The target is a type II toxin-antitoxin system RelE/ParE family toxin from the Terrabacteria group.

Target sequence: MTYTITILRRAQKELSDLPQDYYTRVRDEIRKLAEEPRPNGSKKLAGRSGWRIRVGSYRVVYEIDDASCLIIIMHIGHRRDVYR

Starting antibody Fv, numbered sequentially along each chain: VH: QVQLQESGPGLVKPSETLSLTCTVSGGSISSGGYEWGWIRQPPGKGLEWIGSILNRRFTYYNPSLKSRVTISVDTSKNQFSLKMNSMTAADTAVYYCARWNQALTIGPGLSDIYYIDYWGQGTLVTVSS VL: QSALTQPPSVSGAPGQRVAISCTGSSADIDAYTYFHWYQQLPRTAPKLLIYGNSKRPSGVPDRFSGSQSGTSASLVITGLQPEDEADYFCQSDNYSTEGEVFGTGTKVTVL

Backbone model:
């Protein structure tokens, strides 16, 4: 089952601001969510809606709508900053 | 194919509120990954983005219009709407509804992009006493 | 809000090549910015012509091509035909506003 990935406009800017090697790695991990929304190492966020995956020092925060087969990429940022 | 059709008044008095509706056919406004929104064009002039709504939740507005614009969705009618308060003669324009596609899958290394793949036919709104 | 700058008009004879520039501010445009182009025939709504700098949707003739260099984009029409007489608008994202910006528009006249 393949999910549609939608990236919020703010998250697109956060992705484009990553260092080049992290940009590629994060983009590739985001694309994989279409085939597996809850990959190994994903975690549901405590106290807020959404999920996150890790790519080195960076985190991708996203929501999953299983009924619509939709993933919404909410934030991309360094682990110290992304949960604010 | 998806078709978009604007409806609403062609004449609005100064200081009144414009309400326009866009009816979507050949597709569902509830489909994920699309933004739905509005663009206007004063007679003989260029295009100005007004705003859009993503997945019925996330609204984006042109900062110059944000204080007086609301975009909303009615999924039961497969429609989305524009409300613009405090109209003036400067707001006289052809108003288009549109769908933005997000092309996430364009090649490795691409940040994807919002481009308009379907436009309504446009409706002239004149602001006059 | 800044518009993308386009020449107000260009012209060419049938069969010729014309090019339309679209230039953004380096303050608003980064290395991952994409440009899109719309054709607006007289008294009609705009229609998608080029997206993602250079991609043509189905039904757009290959005499239309697009490219990007730095903060600028270019639309090229080769083999200019009378039906190409129209207004052409570029568009890009503006990340600082989380929104869209259009070019000022270019009228193509076929002589």
């Amino acid at each position: 089952m393949t999910y549609t990935i939608t990236i919020l406009r703010r998250a697109q800017k956060e992705l484009s601001d990553l260092p080049q090697d992290y940009y590629t790695r994060v983009r590739d991990e985001i694309r994989k969510l279409a085939e597996e929304p809850r990959p190994n190492g994903s975690k549901k966020l405590a106290g807020r809606s959404g999920w996150r995956i890790r790519v080195g020092s960076y985190r991708v925060v996203y929501e999953i709508d299983d009924a619509s087969c939709l993933i919404i990429i909410m934030h991309i940022g360094h682990r110290r900053d992304v949960y604010r | 194919q998806v078709q978009l059709q604007e409806s609403g008044p062609g004449l609005v008095k100064p200081s009144e509120t414009l309400s326009l509706t866009c009816t979507v056919s050949g597709g569902s406004i509830s489909s994920g990954g699309y933004e739905w929104g509005w663009i206007r064009q004063p007679p003989g002039k260029g295009l100005e983005w007004i705003g859009s709504i993503l997945n019925r939740r996330f609204t984006y507005y042109n900062p110059s219009l944000k204080s007086r614009v609301t975009i909303s969705v009615d999924t039961s009618k497969n429609q989305f709407s524009l409300k613009m308060n405090s109209m003036t003669a400067a707001d006289t324009a052809v108003y288009y509804c549109a769908r933005w596609n997000q092309a996430l899958t364009i090649g490795p290394g691409l940040s994807d992009i919002y481009y308009i793949d379907y436009w309504g036919q446009g409706t002239l709104v004149t602001v006059s006493s | 809000q800044s518009a993308l700058t386009q020449p107000p008009s260009v012209s060419g004879a049938p069969g010729q090549r014309v090019a339309i520039s679209c230039t953004g501010s380096s303050a608003d445009i980064d290395a991952y910015t994409y440009f899109h182009w719309y054709q607006q025939l007289p008294r009609t709504a705009p229609k998608l012509l080029i997206y993602g700098n250079s991609k043509r949707p189905s039904g757009v003739p290959d005499r239309f091509s697009g490219s990007q260099s730095g903060t600028s984009a270019s639309l090229v029409i080769t083999g200019l035909q009378p039906e190409d007489e129209a207004d052409y608008f570029c568009q890009s994202d503006n990340y600082s506003t989380e929104g869209e910006v259009f070019g000022t528009g270019t009228k193509v006249t076929v002589l």

Nothing here was measured: structures and outcomes alike are computed predictions.

## Design 1: heavy E35D + Q102Y

Heavy E35 forms a salt bridge with target R9, while heavy Q102 lies against target T6 and hydrogen-bonds to the I7 backbone. By the model's reckoning, the variant binds far more weakly than the starting design, which remains the incumbent. It cannot be placed reliably. Aspartate may fall short of the arginine, or tyrosine may crowd the target's strand.

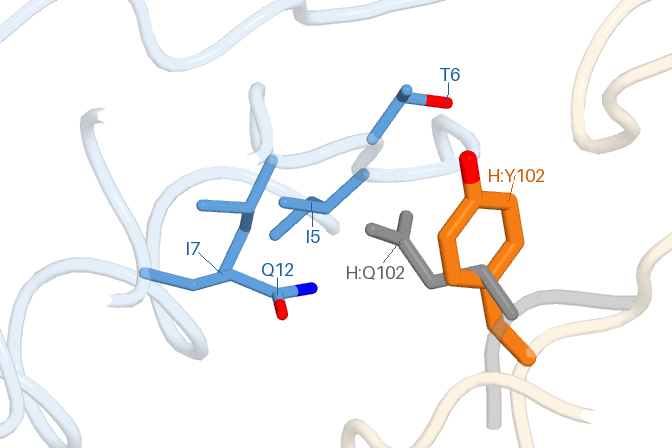
Heavy Q102Y laid onto the earlier pose near target I5, T6, I7 and Q12, with the old side chain gray, the new one orange and target residues blue. Dashes in these pictures mark polar contacts in a single prediction; the description keeps to bonds found in a majority of the models.

## Design 2: heavy Y60Q

Heavy Y60, in CDR-H2, rests against target R9 and hydrogen-bonds to its backbone. Predicted binding drops sharply, and the incumbent stays. No dependable pose emerges, so we can only infer that glutamine substitutes poorly in this setting.

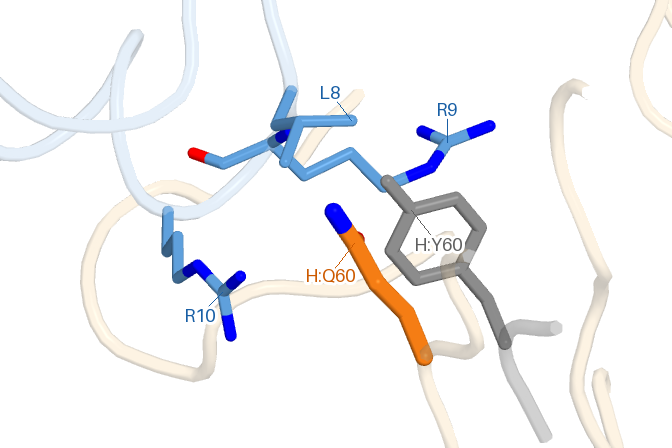
Heavy Y60Q beside target L8, R9 and R10.

## Design 3: heavy Y60Q + T105E + I113T

Alongside heavy Y60 and its hold on target R9, two CDR-H3 residues change: T105, which grazes target R31, and I113, which grazes Q12. Computed affinity worsens, and the variant is dropped. The pose is again uncertain. The loss is milder than with Y60Q alone, suggesting some compensation from the added mutations.

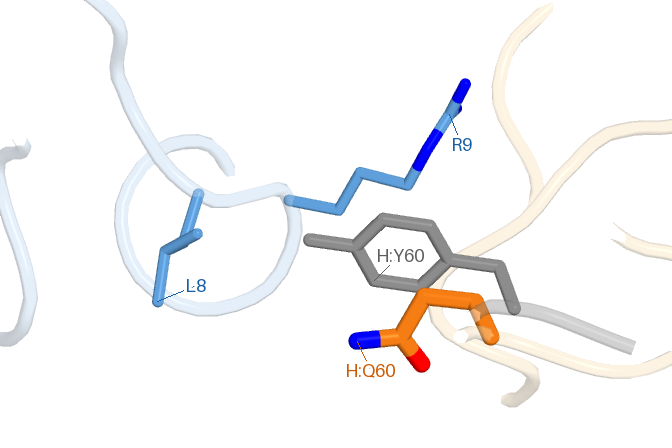
Heavy Y60Q near target L8 and R9.

## Design 4: heavy T105E

Heavy T105, with its glancing contact to target R31, now changes alone. The modelled interaction is strengthened, making this the incumbent.

The glutamate finds no steady partner, but its surroundings shift. Heavy Q102 hydrogen-bonds to the target I5 backbone, and heavy L110 meets I7 and bonds to Q12 through its backbone. Heavy G33 and L54 loosen from target T6, and heavy Y60 loses its bond to R9. The benefit may come from reseating CDR-H3, or from longer-range attraction to this basic surface.

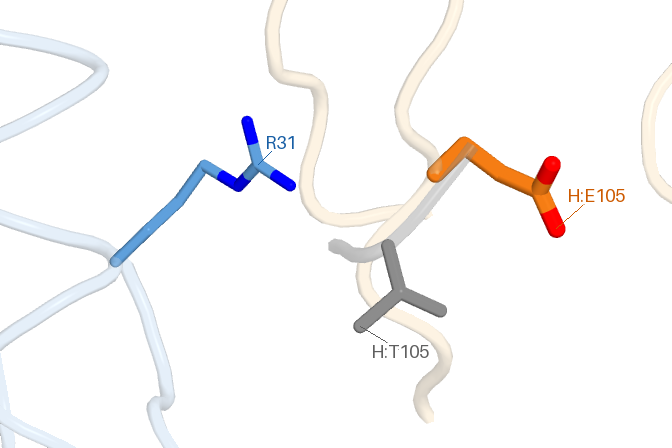
Heavy T105E near target R31.

## Design 5: heavy S111H + light Y95F

Heavy S111 brushes target Q12, and light Y95 lies across R9, Q12 and K13. The model rates the pair a stronger binder, and it becomes the incumbent.

Heavy H111 now presses against target Q12, while light F95 keeps R9 and Q12 but leaves K13. Heavy Q102 and G107 gain hydrogen bonds to target T6 and R27, respectively, though heavy L110 leaves R31. Rings plausibly suit the long side chains of this helix, but neither mutation can claim the credit alone.

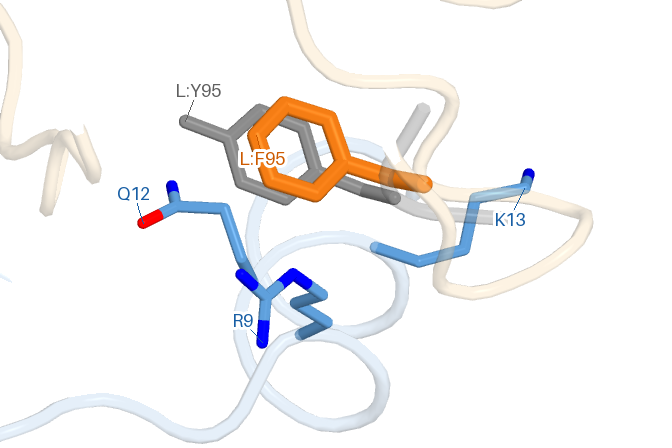
Light Y95F with target R9, Q12 and K13.

## Design 6: heavy T59P + light N94Y

Neither heavy T59 nor light N94 makes lasting contact with the target. Predicted binding falls steeply, so the incumbent stands. With no reliable pose, the cause is open, though either mutation could distort a loop that carries contact residues.

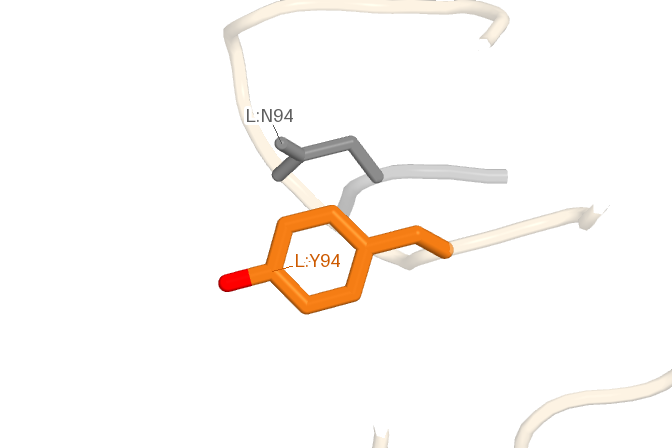
Light N94Y laid onto the earlier pose, with no target residue close enough to draw.

## Design 7: light N94Y

Light N94, in CDR-L3 but off the target, is now mutated by itself. Computed affinity is much worse, and the mutation is discarded. The tyrosine makes no steady contact either, yet light F95 and E98 lose their packing against target R9, and heavy L104 leaves I7. The asparagine probably helps shape its loop, and its replacement could suffice to explain design 6.

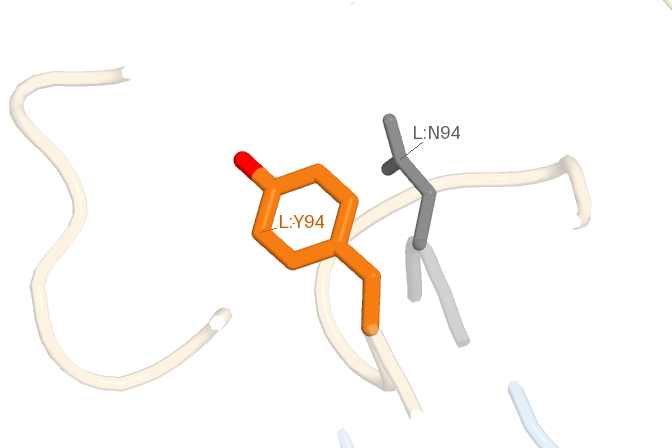
Light N94Y, with no target residue within drawing range.

## Design 8: heavy Y60S + A103S + D112S

Heavy Y60 leans on target R9, and heavy A103 has no stable partner. Heavy D112 lies against target I7, hydrogen-bonds to its backbone, and uses its own backbone to bond to Q12. With all three changed, the predicted interaction strengthens, giving a new incumbent.

Heavy S60 only skims target R9, S103 stays unengaged, and S112 keeps the aspartate's contacts. Heavy N55, L110 and Y114 gain packing against target I72, R31 and T6, respectively, while some contacts with L15, R27 and R9 lapse. A neutral serine may sit more comfortably beside hydrophobic I7, though the effects are not separable. Heavy Y60 is evidently replaceable here, despite the earlier result with glutamine.

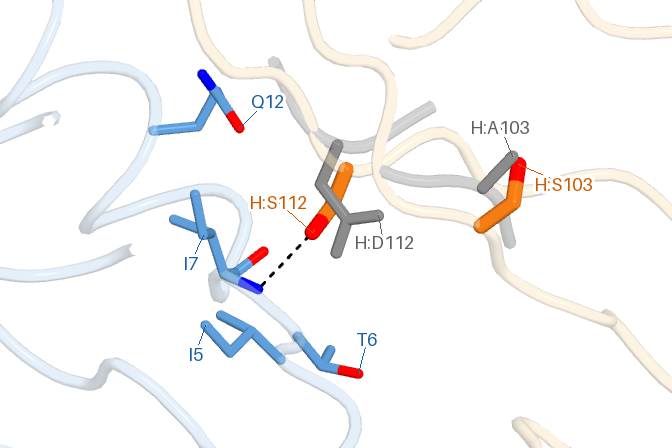
Heavy D112S and A103S near target I5, T6, I7 and Q12.

## Design 9: light G99S

Light G99 sits at the fringe of target R9. The model finds the variant about as good a binder as the incumbent, which is kept. Serine makes the same faint contact, apparently fitting without adding anything.

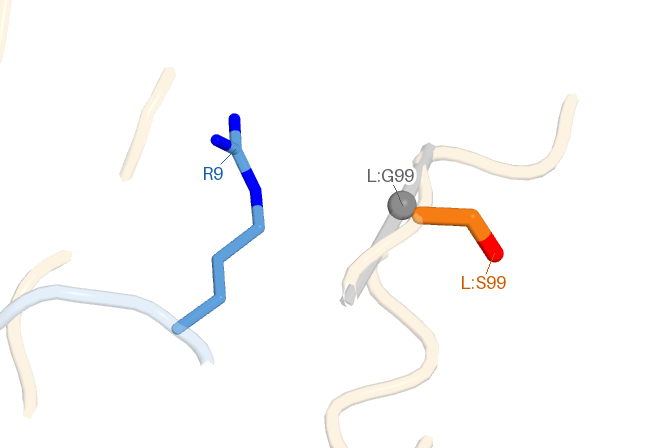
Light G99S beside target R9.

## Design 10: heavy G33D + F58M + L110R

Heavy G33 grazes target L70, and heavy F58 covers L8, I72 and M74. Heavy L110 nestles among target I7, R27, I30 and R31, with its backbone bonded to Q12 and Y23. Modelled binding goes down heavily, and none of the three is kept.

Heavy D33 makes only marginal contacts, M58 loses target L8, and R110 merely brushes Q12 and Y23. Heavy S112 also releases target I7, despite new contacts elsewhere. Arginine looks ill suited to a greasy site flanked by arginines, although the other mutations may share the blame.

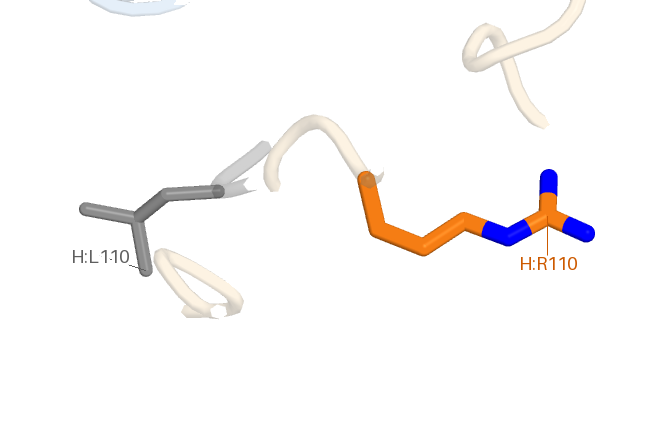
Heavy L110R, with the old binder laid onto the new pose and no target residue close enough to draw.

## Design 11: heavy G32L

Heavy G32, in CDR-H1, hydrogen-bonds through its backbone to target S68. Predicted affinity is maintained, and the incumbent stays. Leucine trades that bond for packing against target L70. Light Y32 gains target Q20 and Y23, while contacts with I72, T6 and R9 slip, so the exchanges seem to cancel.

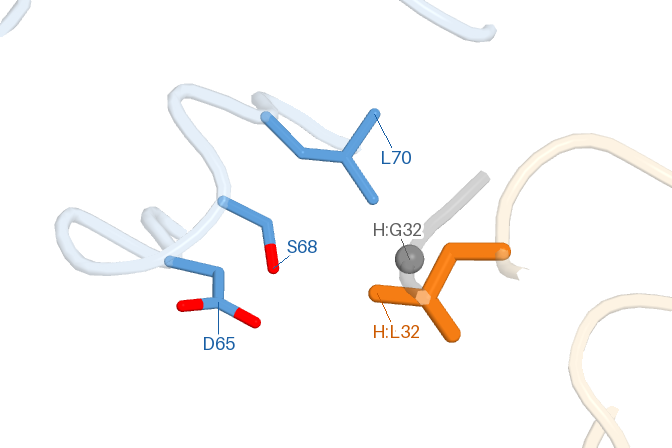
Heavy G32L with target D65, S68 and L70.

## Design 12: heavy N55G

Heavy N55 hydrogen-bonds to target D65 and rests on I72. The mutation severely undermines the computed interaction and is set aside. Glycine keeps neither contact and may also loosen CDR-H2. Asparagine seems well matched to a sheet where an acid lies beside a hydrophobic patch.

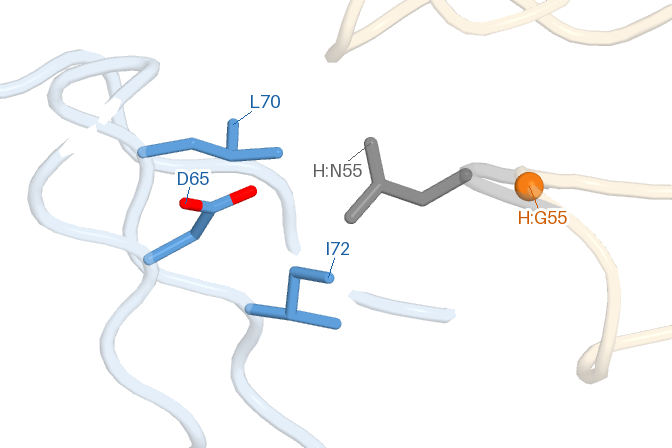
Heavy N55G near target D65, L70 and I72.

## Design 13: heavy P108G + S112T

The heavy P108 backbone bonds to target R27, while heavy S112 engages I7 and Q12. In the prediction, the variant binds about as well as the incumbent and does not replace it. Heavy G108 disengages, but T112 keeps serine's contacts and adds target T6. Heavy R56 gains a salt bridge to target D65, while packing against R31 and R9 thins. Gains and losses probably balance.

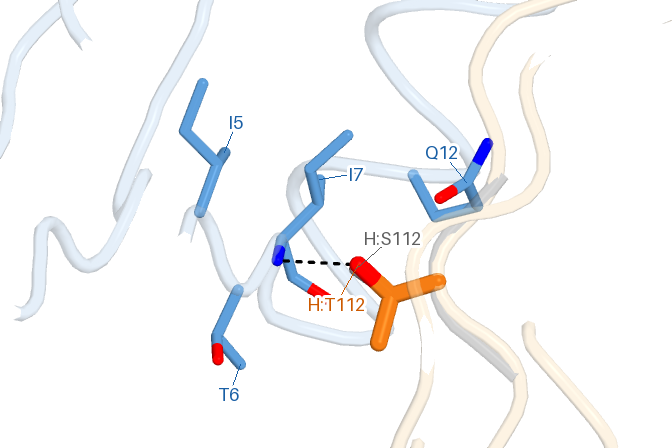
Heavy S112T with target I5, T6, I7 and Q12.

## Design 14: heavy F58L + Y114T

Heavy F58 spans target L8, I72 and M74, and heavy Y114 lies against T6 and R9 while bonding to the I7 backbone. Predicted binding plunges, leaving the incumbent in place. Heavy L58 no longer reaches target L8, and T114 only skims R9. The light chain also loses packing against target R9 and R10. The smaller side chains probably underfill the interface, though we cannot apportion the loss.

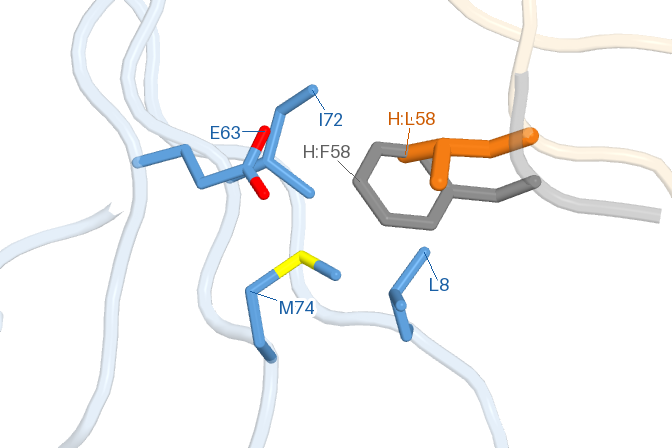
Heavy F58L near target L8, E63, I72 and M74.

## Design 15: heavy L54V + light E100D

Heavy L54 lightly contacts target T6 and L8, while light E100 lies along R9 and forms a salt bridge with it. Modelled affinity worsens greatly, and the pair is rejected. Heavy V54 meets target L8, and light D100 keeps the bridge without the packing. Heavy S112 loses its bond to the target I7 backbone, and heavy Y114 leaves T6. Shortening both side chains may unsettle CDR-H3 on that strand.

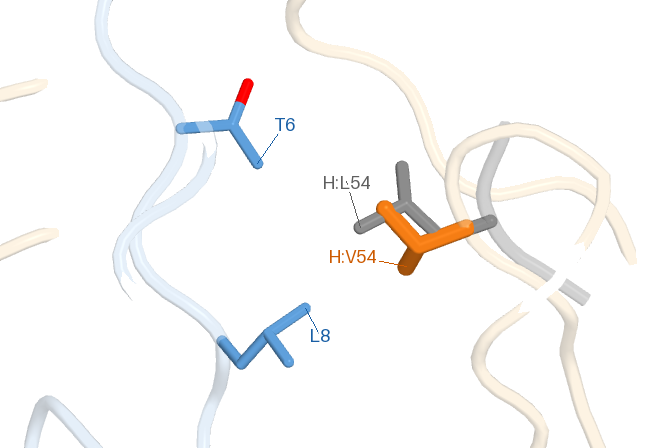
Heavy L54V beside target T6 and L8.

## Design 16: heavy L54F + light E100T

The same positions change: heavy L54, loosely against target T6 and L8, and light E100, paired with R9. The predicted interaction is strengthened, and this becomes the incumbent.

Heavy F54 spreads over target T6, L8 and I72. Light T100 gives up the salt bridge, but heavy E35 and light D93 still pair with target R9. Light D93, F95 and D30 gain contacts with target R9, K13 and S16, respectively. Better filling of the hydrophobic patch is a plausible explanation, although F54 is never tested alone.

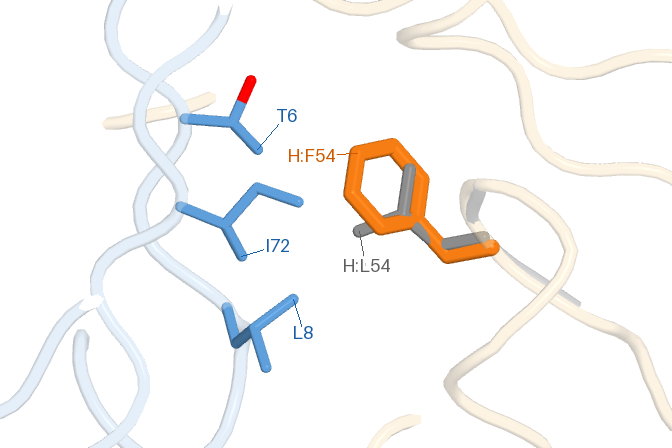
Heavy L54F with target T6, L8 and I72.

## What the target wants

Design 16 is the best overall, with a confidently modelled interface and far stronger predicted binding than the start. It carries heavy L54F + Y60S + A103S + T105E + S111H + D112S and light Y95F + E100T.

Final sequence: VH: QVQLQESGPGLVKPSETLSLTCTVSGGSISSGGYEWGWIRQPPGKGLEWIGSIFNRRFTSYNPSLKSRVTISVDTSKNQFSLKMNSMTAADTAVYYCARWNQSLEIGPGLHSIYYIDYWGQGTLVTVSS VL: QSALTQPPSVSGAPGQRVAISCTGSSADIDAYTYFHWYQQLPRTAPKLLIYGNSKRPSGVPDRFSGSQSGTSASLVITGLQPEDEADYFCQSDNFSTEGTVFGTGTKVTVL

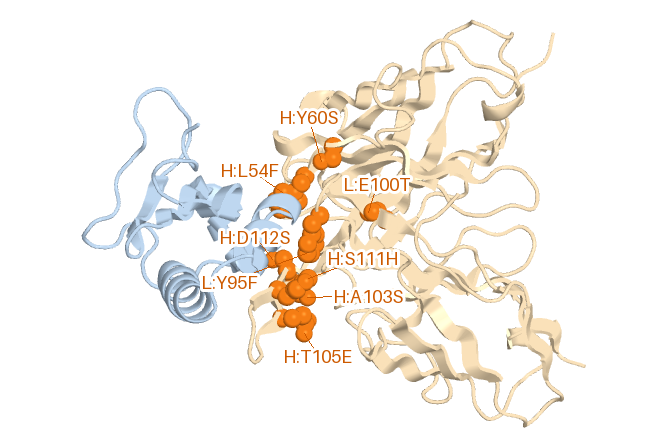
The final complex, with the target pale blue, the binder pale orange and side chains that differ from the start shown as orange spheres.

The predictions favor aromatic bulk at heavy 54 and 58 over target L8, I72 and M74, bordered by heavy N55 bonding to D65 and heavy R57 pairing with E63. Along the target strand from I5 to I7, they favor heavy Q102, L104 and Y114, with a small hydroxyl side chain at heavy 112. Heavy 110 suits a hydrophobic residue reaching target I7 and I30, and glutamate at heavy 105 helps without a fixed partner. Target R9 is best served by acids at heavy 35 and light 93, with rings at light 95 and heavy 111 covering its helix; the acid at light 100 appears dispensable.

The clearest mutations to avoid are heavy N55G, heavy Y60Q and light N94Y, the last despite lying off the target. Smaller side chains at heavy 35, 54, 58 and 114, tyrosine at heavy 102 and arginine at heavy 110 are also disfavored, though only on the evidence of combined mutations.